# Tuning an antibody Fv against a glutaredoxin domain-containing protein

The starting design was an antibody Fv modelled against a helix and the adjoining loops of a glutaredoxin domain-containing protein. All structures and binding outcomes here came from computational prediction, and none was measured in an experiment.

Target: MDLETLEPGRTVELYISPACPYCSAALKHFDARGVTYAVHDAQNDRAARDAMFRYTGGDPTVPAIVVDGVYVQSGWGSPPRG

Starting design: VH: EVQLVESGGGLVQPGGSLRLSCAASGFTVDDYLIHWVRQAPGKGLEWVGWIYHKDGWLDYADSVKGRFTISADTSKNTAYLQMNSLRAEDTAVYYCARLNRDNNYWGQGTLVTVSS VL: DIQMTQSPSSLSASVGDRVTITCRASQDIGNNLAWYQQKPGKAPKLLIYSANKLQSGVPSRFSGSGSGTDFTLTISSLQPEDFATYYCQQYYTNPYTFGQGTKVEIK

Backbone model:
């Protein structure tokens, strides 16, 4: 799945840390493309962090990106970084 | 090659303090969750807590919350378990581990004995 | 906290036997379950993750099944090196809890 060309209408969830510049970059990209998303604060919300780890297998790298309930990647950019 | 080596175990009296080290090599300790898991003699495994140092994330088991502190030092590529107000039931082999779903690395363990 | 209950606590078996160990979670954990093997004086070794996925380098005689609350580790034909203690662990939510262990002994 190519997140950089993702079309509107998908269910997108991002697990983030508030000060993460890679998270900000991902959100800016989705905003520019008109993609709606839900943001989960993995740093400050334990339930969100647990949910993220269930997707990533314990990889703490943010942003962790889930599309239509499927974990796609951790990090942002080419190559993805967090 | 990924390695974790615990050190700092020993004999300590109840109420005392001890600091364990988890020296990492083959990866940067800040980039991963580093877990502490303990095992009392003849008993099962008990998760103690973890740190994700890059973003300052921490969590602890209720049995140790308020008494134990997990930290890391990037310059030494090492995680630490500071144990305060030690009790007899804290006697165990302490392991540090890097635990991802299918990519697990464990140290050899270090024995902590809390006894009068 | 999620309680993990293993059964049996110990068992005796002969080389070649089929061995089954069960693990029950106190709540639905989906497939967020691992199985570990531990030999005396050694750190635990991951056998199974995601309830039924075999870790690289683990012999195919090991298999895992189950989801939700009831999980099973099976050793299809027990080998001499399999005499050890086995632990399940949930990683659905913190604290990540282990079962009490199942010791597999030679008969």
């Amino acid at each position: 799945m190519d997140l950089e060309t993702l079309e509107p209408g998908r269910t997108v969830e991002l697990y983030i840390s508030p000060a993460c510049p890679y998270c900000s970059a991902a959100l800016k990209h989705f905003d520019a493309r008109g993609v709606t998303y839900a943001v989960h604060d993995a740093q400050n919300d334990r339930a969100a962090r647990d949910a993220m780890f269930r997707y990533t297998g314990g990889d703490p790298t943010v942003p962790a990106i889930v599309v239509d309930g499927v974990y796609v990647q951790s990090g942002w950019g080419s190559p993805p970084r967090g | 090659e990924v390695q974790l080596v615990e050190s700092g175990g020993g004999l300590v009296q109840p109420g005392g303090s001890l600091r364990l080290s988890c020296a990492a090599s083959g990866f940067t300790v800040d980039d991963y969750l580093i877990h502490w898991v303990r095992q009392a003699p003849g008993k099962g495994l008990e998760w103690v807590g973890w740190i994700y140092h890059k973003d300052g994330w921490l969590d602890y088991a209720d049995s140790v919350k308020g008494r134990f502190t997990i930290s890391a030092d990037t310059s030494k590529n090492t995680a630490y378990l500071q144990m305060n107000s030690l009790r007899a039931e804290d006697t165990a082999v302490y392991y540090c581990a890097r635990l991802n779903r299918d990519n697990n690395y464990w140290g050899q363990g270090t024995l902590v004995t809390v006894s009068s | 906290d999620i309680q993990m209950t293993q059964s049996p606590s110990s068992l005796s078996a002969s080389v070649g036997d089929r061995v089954t160990i069960t693990c029950r979670a106190s709540q639905d954990i989906g497939n967020n379950l691992a199985w570990y093997q531990q030999k005396p004086g050694k750190a635990p070794k991951l056998l199974i993750y995601s309830a039924n996925k075999l870790q690289s380098g683990v012999p195919s005689r090991f298999s895992g099944s189950g989801s939700g609350t009831d999980f099973t580790l099976t050793i299809s034909s027990l080998q001499p090196e399999d005499f050890a203690t086995y632990y399940c662990q949930q990683y659905y939510t913190n604290p990540y809890t282990f079962g009490q262990g199942t010791k597999v002994e030679i008969k």

Residues are numbered sequentially along each chain, not by an antibody scheme. Heavy-chain Leu33, Trp50, Tyr52 and Trp57 covered the patch around target Phe53 and Pro60, and heavy-chain Asp59 formed a salt bridge with target Arg46. Heavy-chain Arg101 reached the end of the target helix, while the light chain met target Asp50 and Arg54. Each mutant was built on, and compared with, the best design so far, called the template.

## 1. Light-chain Tyr91Glu

Light-chain Tyr91, in CDR-L3, only grazed target Arg54. Glutamate there was predicted to boost binding, and the mutant became the template.

The new side chain was just as marginal a contact. Elsewhere, heavy-chain Asn100 settled against target Asp59, and light-chain Asn94 lost its backbone hydrogen bond to target Asp50. A negative charge near the arginine may have helped, although no salt bridge appeared.

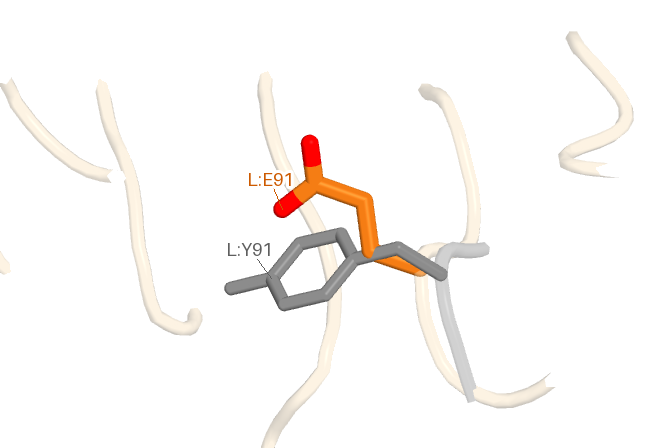
Light-chain Tyr91Glu, with the old side chain gray and the new one orange; target residues, blue in close-ups, are too distant to be drawn here. Only one of the repeated predictions is pictured each time, with dashes for its possible hydrogen bonds; a bond that most other predictions lack is treated as absent in the text.

## 2. Light-chain Tyr96Phe

This substitution removed the hydroxyl from a CDR-L3 tyrosine that lightly brushed target Asp50 and Phe53. Computed binding went down, so tyrosine stayed.

The phenylalanine kept no consistent contact with the target. The hydroxyl may have supplied useful reach or polarity, even without a clear hydrogen bond.

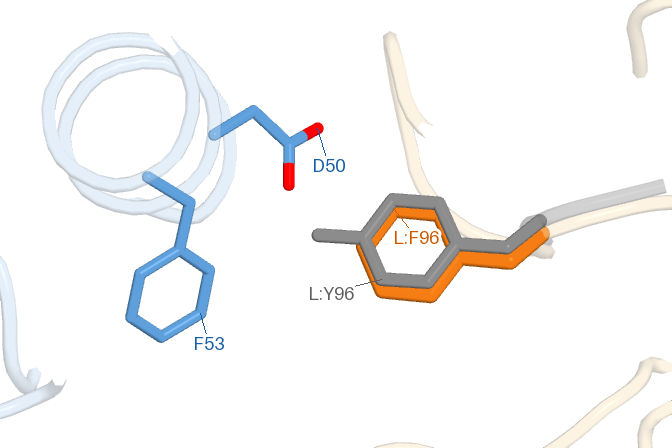
Light-chain Tyr96Phe with target Asp50 and Phe53.

## 3. Heavy-chain Lys54Leu

Heavy-chain Lys54, in CDR-H2, lay just within reach of target Gly82. The leucine mutant came out behind in the prediction and was dropped.

Leucine found no lasting partner. Gly82 ends the target chain as modelled, and a long, positively charged side chain probably suited that polar spot better than a hydrophobic one.

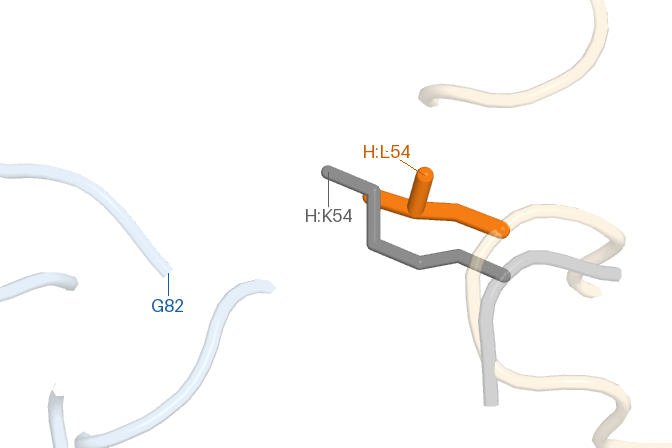
Heavy-chain Lys54Leu with target Gly82.

## 4. Heavy-chain Lys54Tyr + light-chain Glu91Tyr

Tyrosines replaced both the lysine near target Gly82 and the glutamate near target Arg54. The pair was predicted to diminish binding sharply, and the template stood.

The complex could not be modelled reliably, leaving no new contacts to interpret. Undoing the first mutant's gain and losing the lysine could both have contributed.

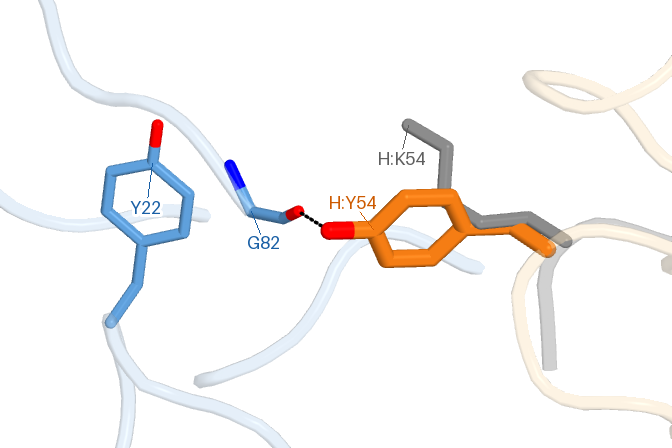
Heavy-chain Lys54Tyr with target Tyr22 and Gly82.

## 5. Light-chain Asn32Tyr

In CDR-L1, light-chain Asn32 rested against target Arg54. With tyrosine there, the Fv was predicted to bind more tightly, and the substitution was carried forward.

The ring lay against the same arginine, while light-chain Asn94 lost a side-chain hydrogen bond to target Asp50. An aromatic face offers arginine a broad surface and possible cation–π attraction, which plausibly outweighed that loss.

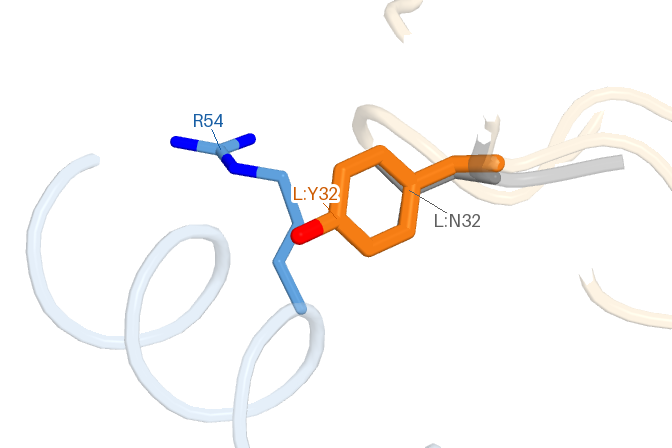
Light-chain Asn32Tyr with target Arg54.

## 6. Heavy-chain Tyr52Phe + light-chain Tyr92Asp

Heavy-chain Tyr52 in CDR-H2 leaned on target Pro60. Light-chain Tyr92 in CDR-L3 lay against target Arg54 and hydrogen-bonded to it through its own backbone. The double mutant was far inferior by the score and was discarded.

Phenylalanine still met the proline, and aspartate kept the backbone bond while trading ring packing for a salt bridge. Heavy-chain Asp59 gained a salt bridge to target Arg49, and light-chain Thr93 lost its hydrogen bond to target Asp50. The added charge pairs apparently did not repay the losses, though neither substitution could be blamed alone.

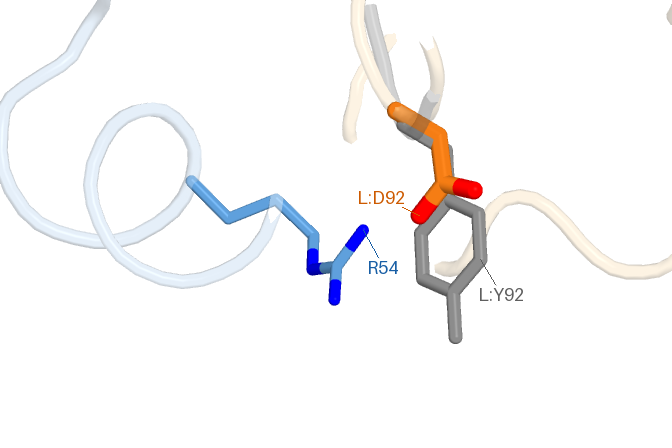
Light-chain Tyr92Asp with target Arg54.

## 7. Heavy-chain Asp31Glu + light-chain Tyr92Ala

This mutant lengthened a CDR-H1 aspartate at the fringe of target Pro60 and removed the CDR-L3 ring lying on target Arg54. Computed binding fell steeply, and neither substitution was kept.

No dependable binding geometry emerged. Light-chain Tyr92 was also replaced in the previous mutant, which suggested that its ring mattered, but each time a second substitution clouded the reading.

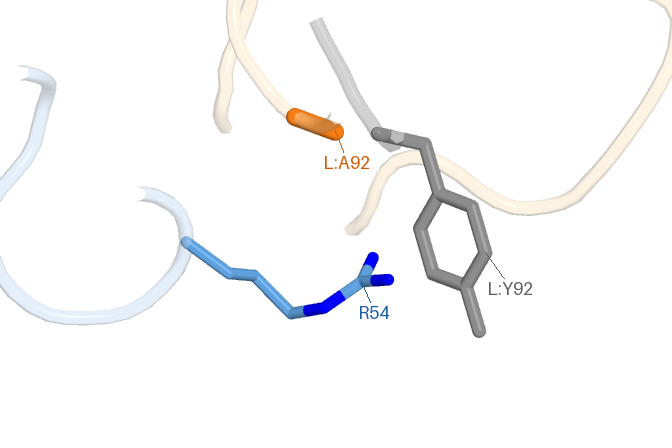
Light-chain Tyr92Ala with target Arg54.

## 8. Heavy-chain Arg101Leu

From CDR-H3, the heavy-chain Arg101 side chain hydrogen-bonded to the backbone of target Arg54 and Tyr55. The residue also sat against target Gly57, sharing a backbone-to-backbone bond with it. Leucine came out far behind in the prediction, so arginine remained.

The Gly57 contacts survived, and heavy-chain Asp59 gained a salt bridge with target Arg49, but the side-chain hydrogen bonds vanished. Arginine probably capped the exposed carbonyls at the helix end, which leucine cannot do.

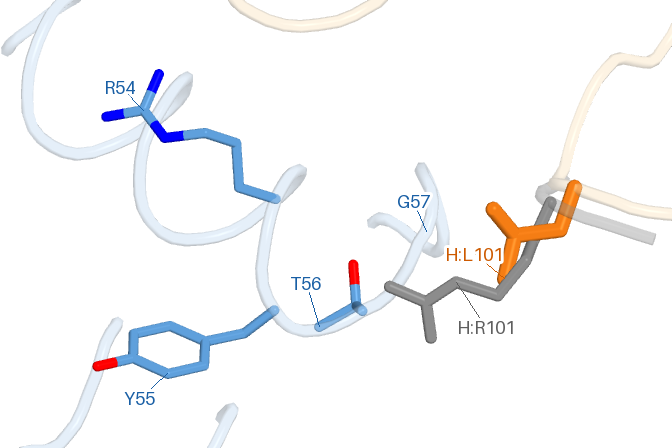
Heavy-chain Arg101Leu with target Arg54, Tyr55, Thr56 and Gly57.

## 9. Heavy-chain Asn100Lys + light-chain Tyr32Trp

Heavy-chain Asn100 in CDR-H3 skimmed the target from Thr56 to Asp59, and light-chain Tyr32 lay on target Arg54. The mutant was predicted to bind much more weakly and was set aside.

Lysine pressed against target Asp59 and formed a salt bridge, while tryptophan retained the arginine contact. These contacts did not explain the drop. The bulkier ring may have fitted poorly, but it was not tested separately.

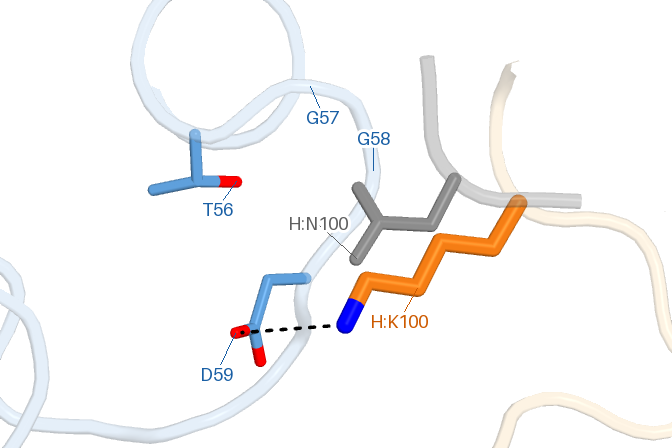
Heavy-chain Asn100Lys with target Thr56, Gly57, Gly58 and Asp59.

## 10. Heavy-chain Trp57Phe

Heavy-chain Trp57 in CDR-H2 nestled among target Ala42, Gln43, Arg49, Met52, Phe53, Pro60 and Val62. Phenylalanine was predicted to diminish binding greatly, leaving the template unchanged.

The mutant could not be placed on the target with any certainty. A single ring was presumably too small to span the surface that the indole covered.

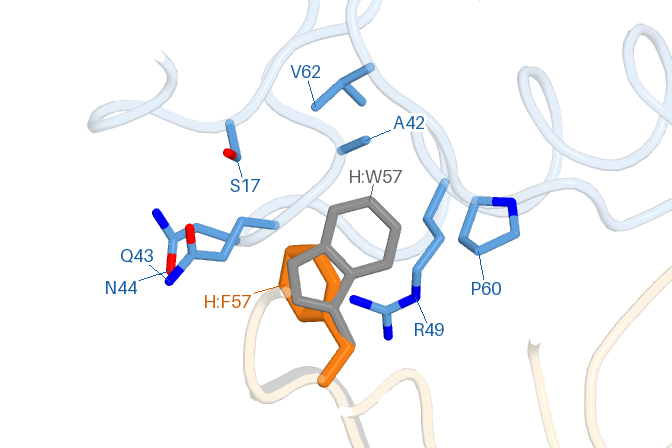
Heavy-chain Trp57Phe laid onto the template's pose, with target residues including Gln43, Arg49 and Pro60.

## 11. Heavy-chain Asp55Leu + heavy-chain Asn100Arg

Heavy-chain Asp55 in CDR-H2 made glancing contact with target Ser17, Gln43 and Val62, as heavy-chain Asn100 did with target Thr56 through Asp59. Computed binding went up, and both substitutions entered the template.

Arginine lay against target Asp59 and formed a salt bridge, while leucine only brushed target Ser17 and Val62. The charge pair is a tempting explanation, but lysine had made it too in mutant 9, which fared badly. Removing an acid near the hydrophobic valine may also have helped, so the credit could not be divided.

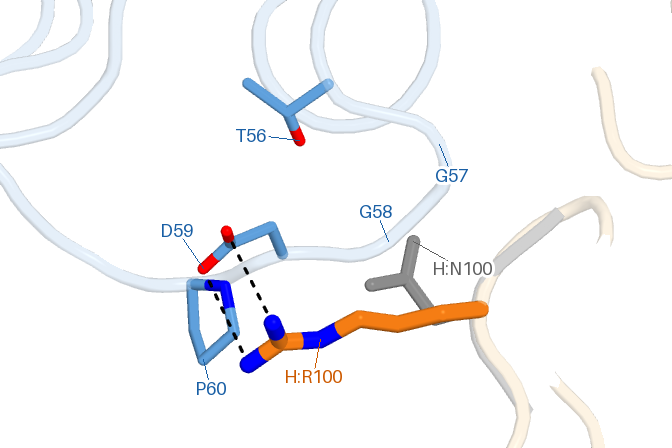
Heavy-chain Asn100Arg with target Thr56 through Pro60.

## 12. Heavy-chain Trp57Asn

In this template, heavy-chain Trp57 contacted target Ala42, Gln43, Arg49, Met52 and Phe53. By the score, asparagine was far inferior, and tryptophan was retained.

The prediction gave no trustworthy arrangement of the complex. With both a smaller aromatic and a small polar residue faring poorly, the site appeared to need the broad surface of tryptophan.

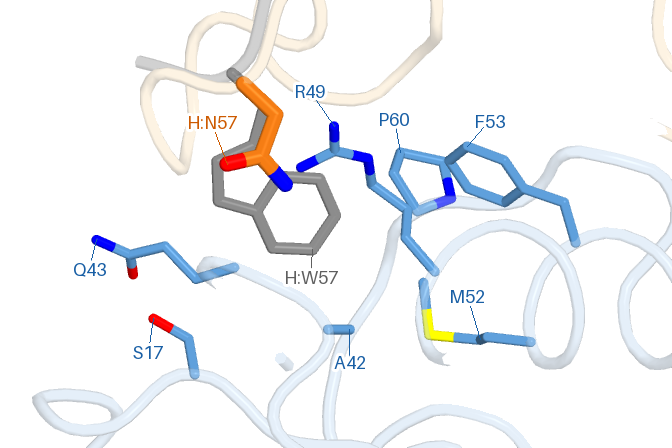
Heavy-chain Trp57Asn laid onto the template's pose, with target residues including Arg49, Met52 and Phe53.

## 13. Heavy-chain Arg101Phe

An aromatic ring replaced the arginine that bonded to the backbone of target Arg54 and Tyr55. This mutant was predicted to bind more weakly and was not kept.

Phenylalanine lay against target Thr56 and Gly57 and preserved the backbone bond to Gly57. Its extra packing may explain why it cost less than leucine had, but neither could donate arginine's side-chain hydrogen bonds.

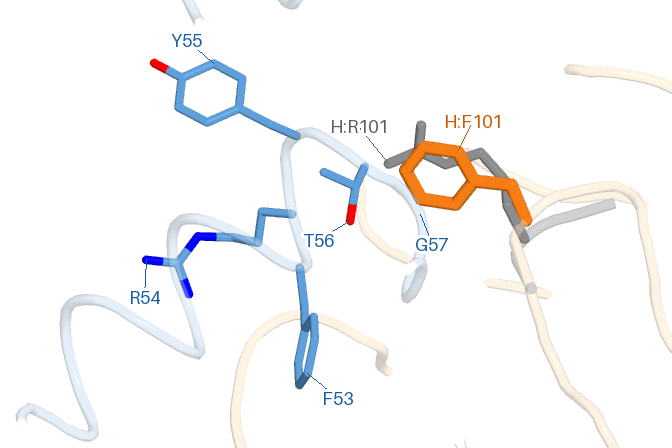
Heavy-chain Arg101Phe with target Phe53 through Gly57.

## 14. Light-chain Tyr32Arg

The CDR-L1 tyrosine resting on target Arg54 was exchanged for arginine. The mutant came out behind in the prediction, and tyrosine stayed.

The new side chain only skirted target Arg54 through Gly57. Heavy-chain Arg101 and light-chain Tyr92 lost their hydrogen bonds to target Arg54, and heavy-chain Trp50 left target Arg49, although the heavy-chain Leu55 backbone gained a bond to target Gln43. Placing like charges together may have unsettled the surrounding interface.

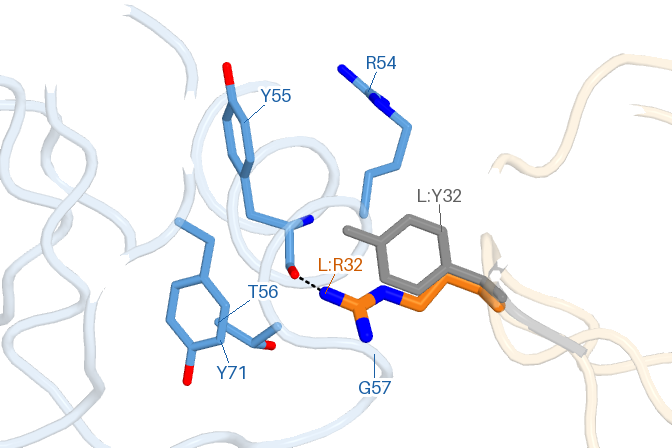
Light-chain Tyr32Arg, with the template laid onto the new pose, showing target Arg54 through Gly57 and Tyr71.

## 15. Light-chain Thr93Arg + light-chain Asn94Ser

In this template, both CDR-L3 residues hydrogen-bonded to target Asp50, the threonine through its side chain and the asparagine through its backbone. The pair was predicted to boost binding and was adopted.

Arginine lay against target Asp50 without a salt bridge, and the serine backbone bonded to target Arg46. Heavy-chain Leu55 also gained a backbone bond to target Gln43. Better charge matching or a small shift in seating could have helped, but neither substitution was isolated.

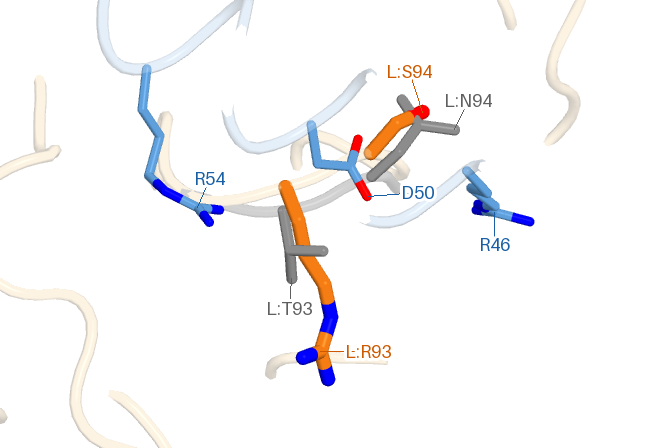
Light-chain Thr93Arg + Asn94Ser with target Arg46, Asp50 and Arg54.

## 16. Heavy-chain Asp31Leu + heavy-chain Tyr52Leu

Both residues faced target Pro60, the aspartate loosely and the tyrosine closely. With leucine at each position, computed binding dropped a long way, and the template was kept.

The leucines made similar contacts, but heavy-chain Trp57 lost its contact with the proline. The tyrosine ring may have organised this aromatic cluster, though the aspartate substitution could also have contributed.

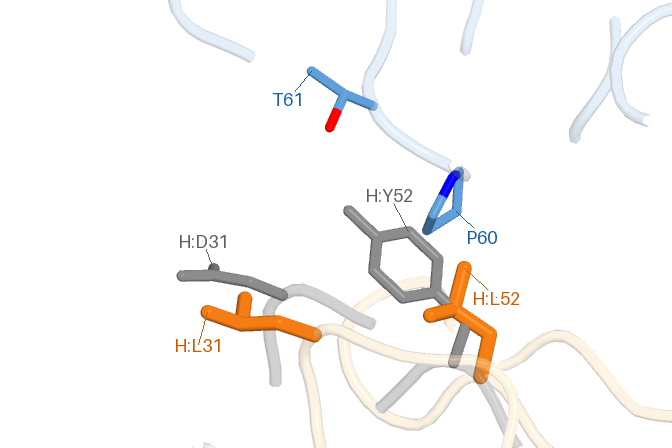
Heavy-chain Tyr52Leu + Asp31Leu with target Pro60 and Thr61.

## The final design and what the target wants

Mutant 15 was the best overall, far superior to the start by the score, and its interface was modelled with confidence. It carried heavy-chain Asp55Leu + Asn100Arg and light-chain Asn32Tyr + Tyr91Glu + Thr93Arg + Asn94Ser.

Final design: VH: EVQLVESGGGLVQPGGSLRLSCAASGFTVDDYLIHWVRQAPGKGLEWVGWIYHKLGWLDYADSVKGRFTISADTSKNTAYLQMNSLRAEDTAVYYCARLRRDNNYWGQGTLVTVSS VL: DIQMTQSPSSLSASVGDRVTITCRASQDIGNYLAWYQQKPGKAPKLLIYSANKLQSGVPSRFSGSGSGTDFTLTISSLQPEDFATYYCQQEYRSPYTFGQGTKVEIK

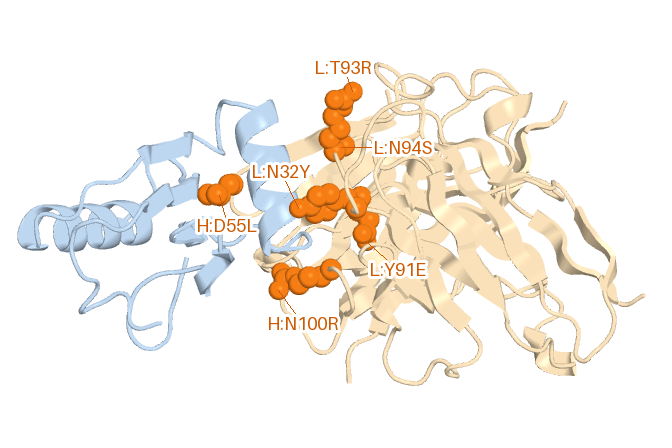
The final complex, with the target pale blue, the binder pale orange and side chains that differ from the start as orange spheres.

The predictions favored a hydrophobic, largely aromatic cluster over target Phe53 and Pro60, with heavy-chain Trp57 supported by Leu33, Trp50 and Tyr52. At target Arg54, they favored tyrosines at light-chain positions 32 and 92, with light-chain Glu91 nearby.

They also favored heavy-chain Arg101 bonding to the helix end and heavy-chain Lys54, which in the final model bonded to the backbone of target Gly82. Heavy-chain Arg100 at target Asp59 and light-chain Arg93 at target Asp50 accompanied gains, though only in paired substitutions.

The changes to avoid, by these predictions, were shrinking heavy-chain Trp57, making heavy-chain Arg101 or Lys54 hydrophobic, removing the hydroxyl of light-chain Tyr96, and replacing the tyrosines that lay against target Arg54. A new salt bridge did not reliably signal tighter predicted binding when existing packing or hydrogen bonds were lost.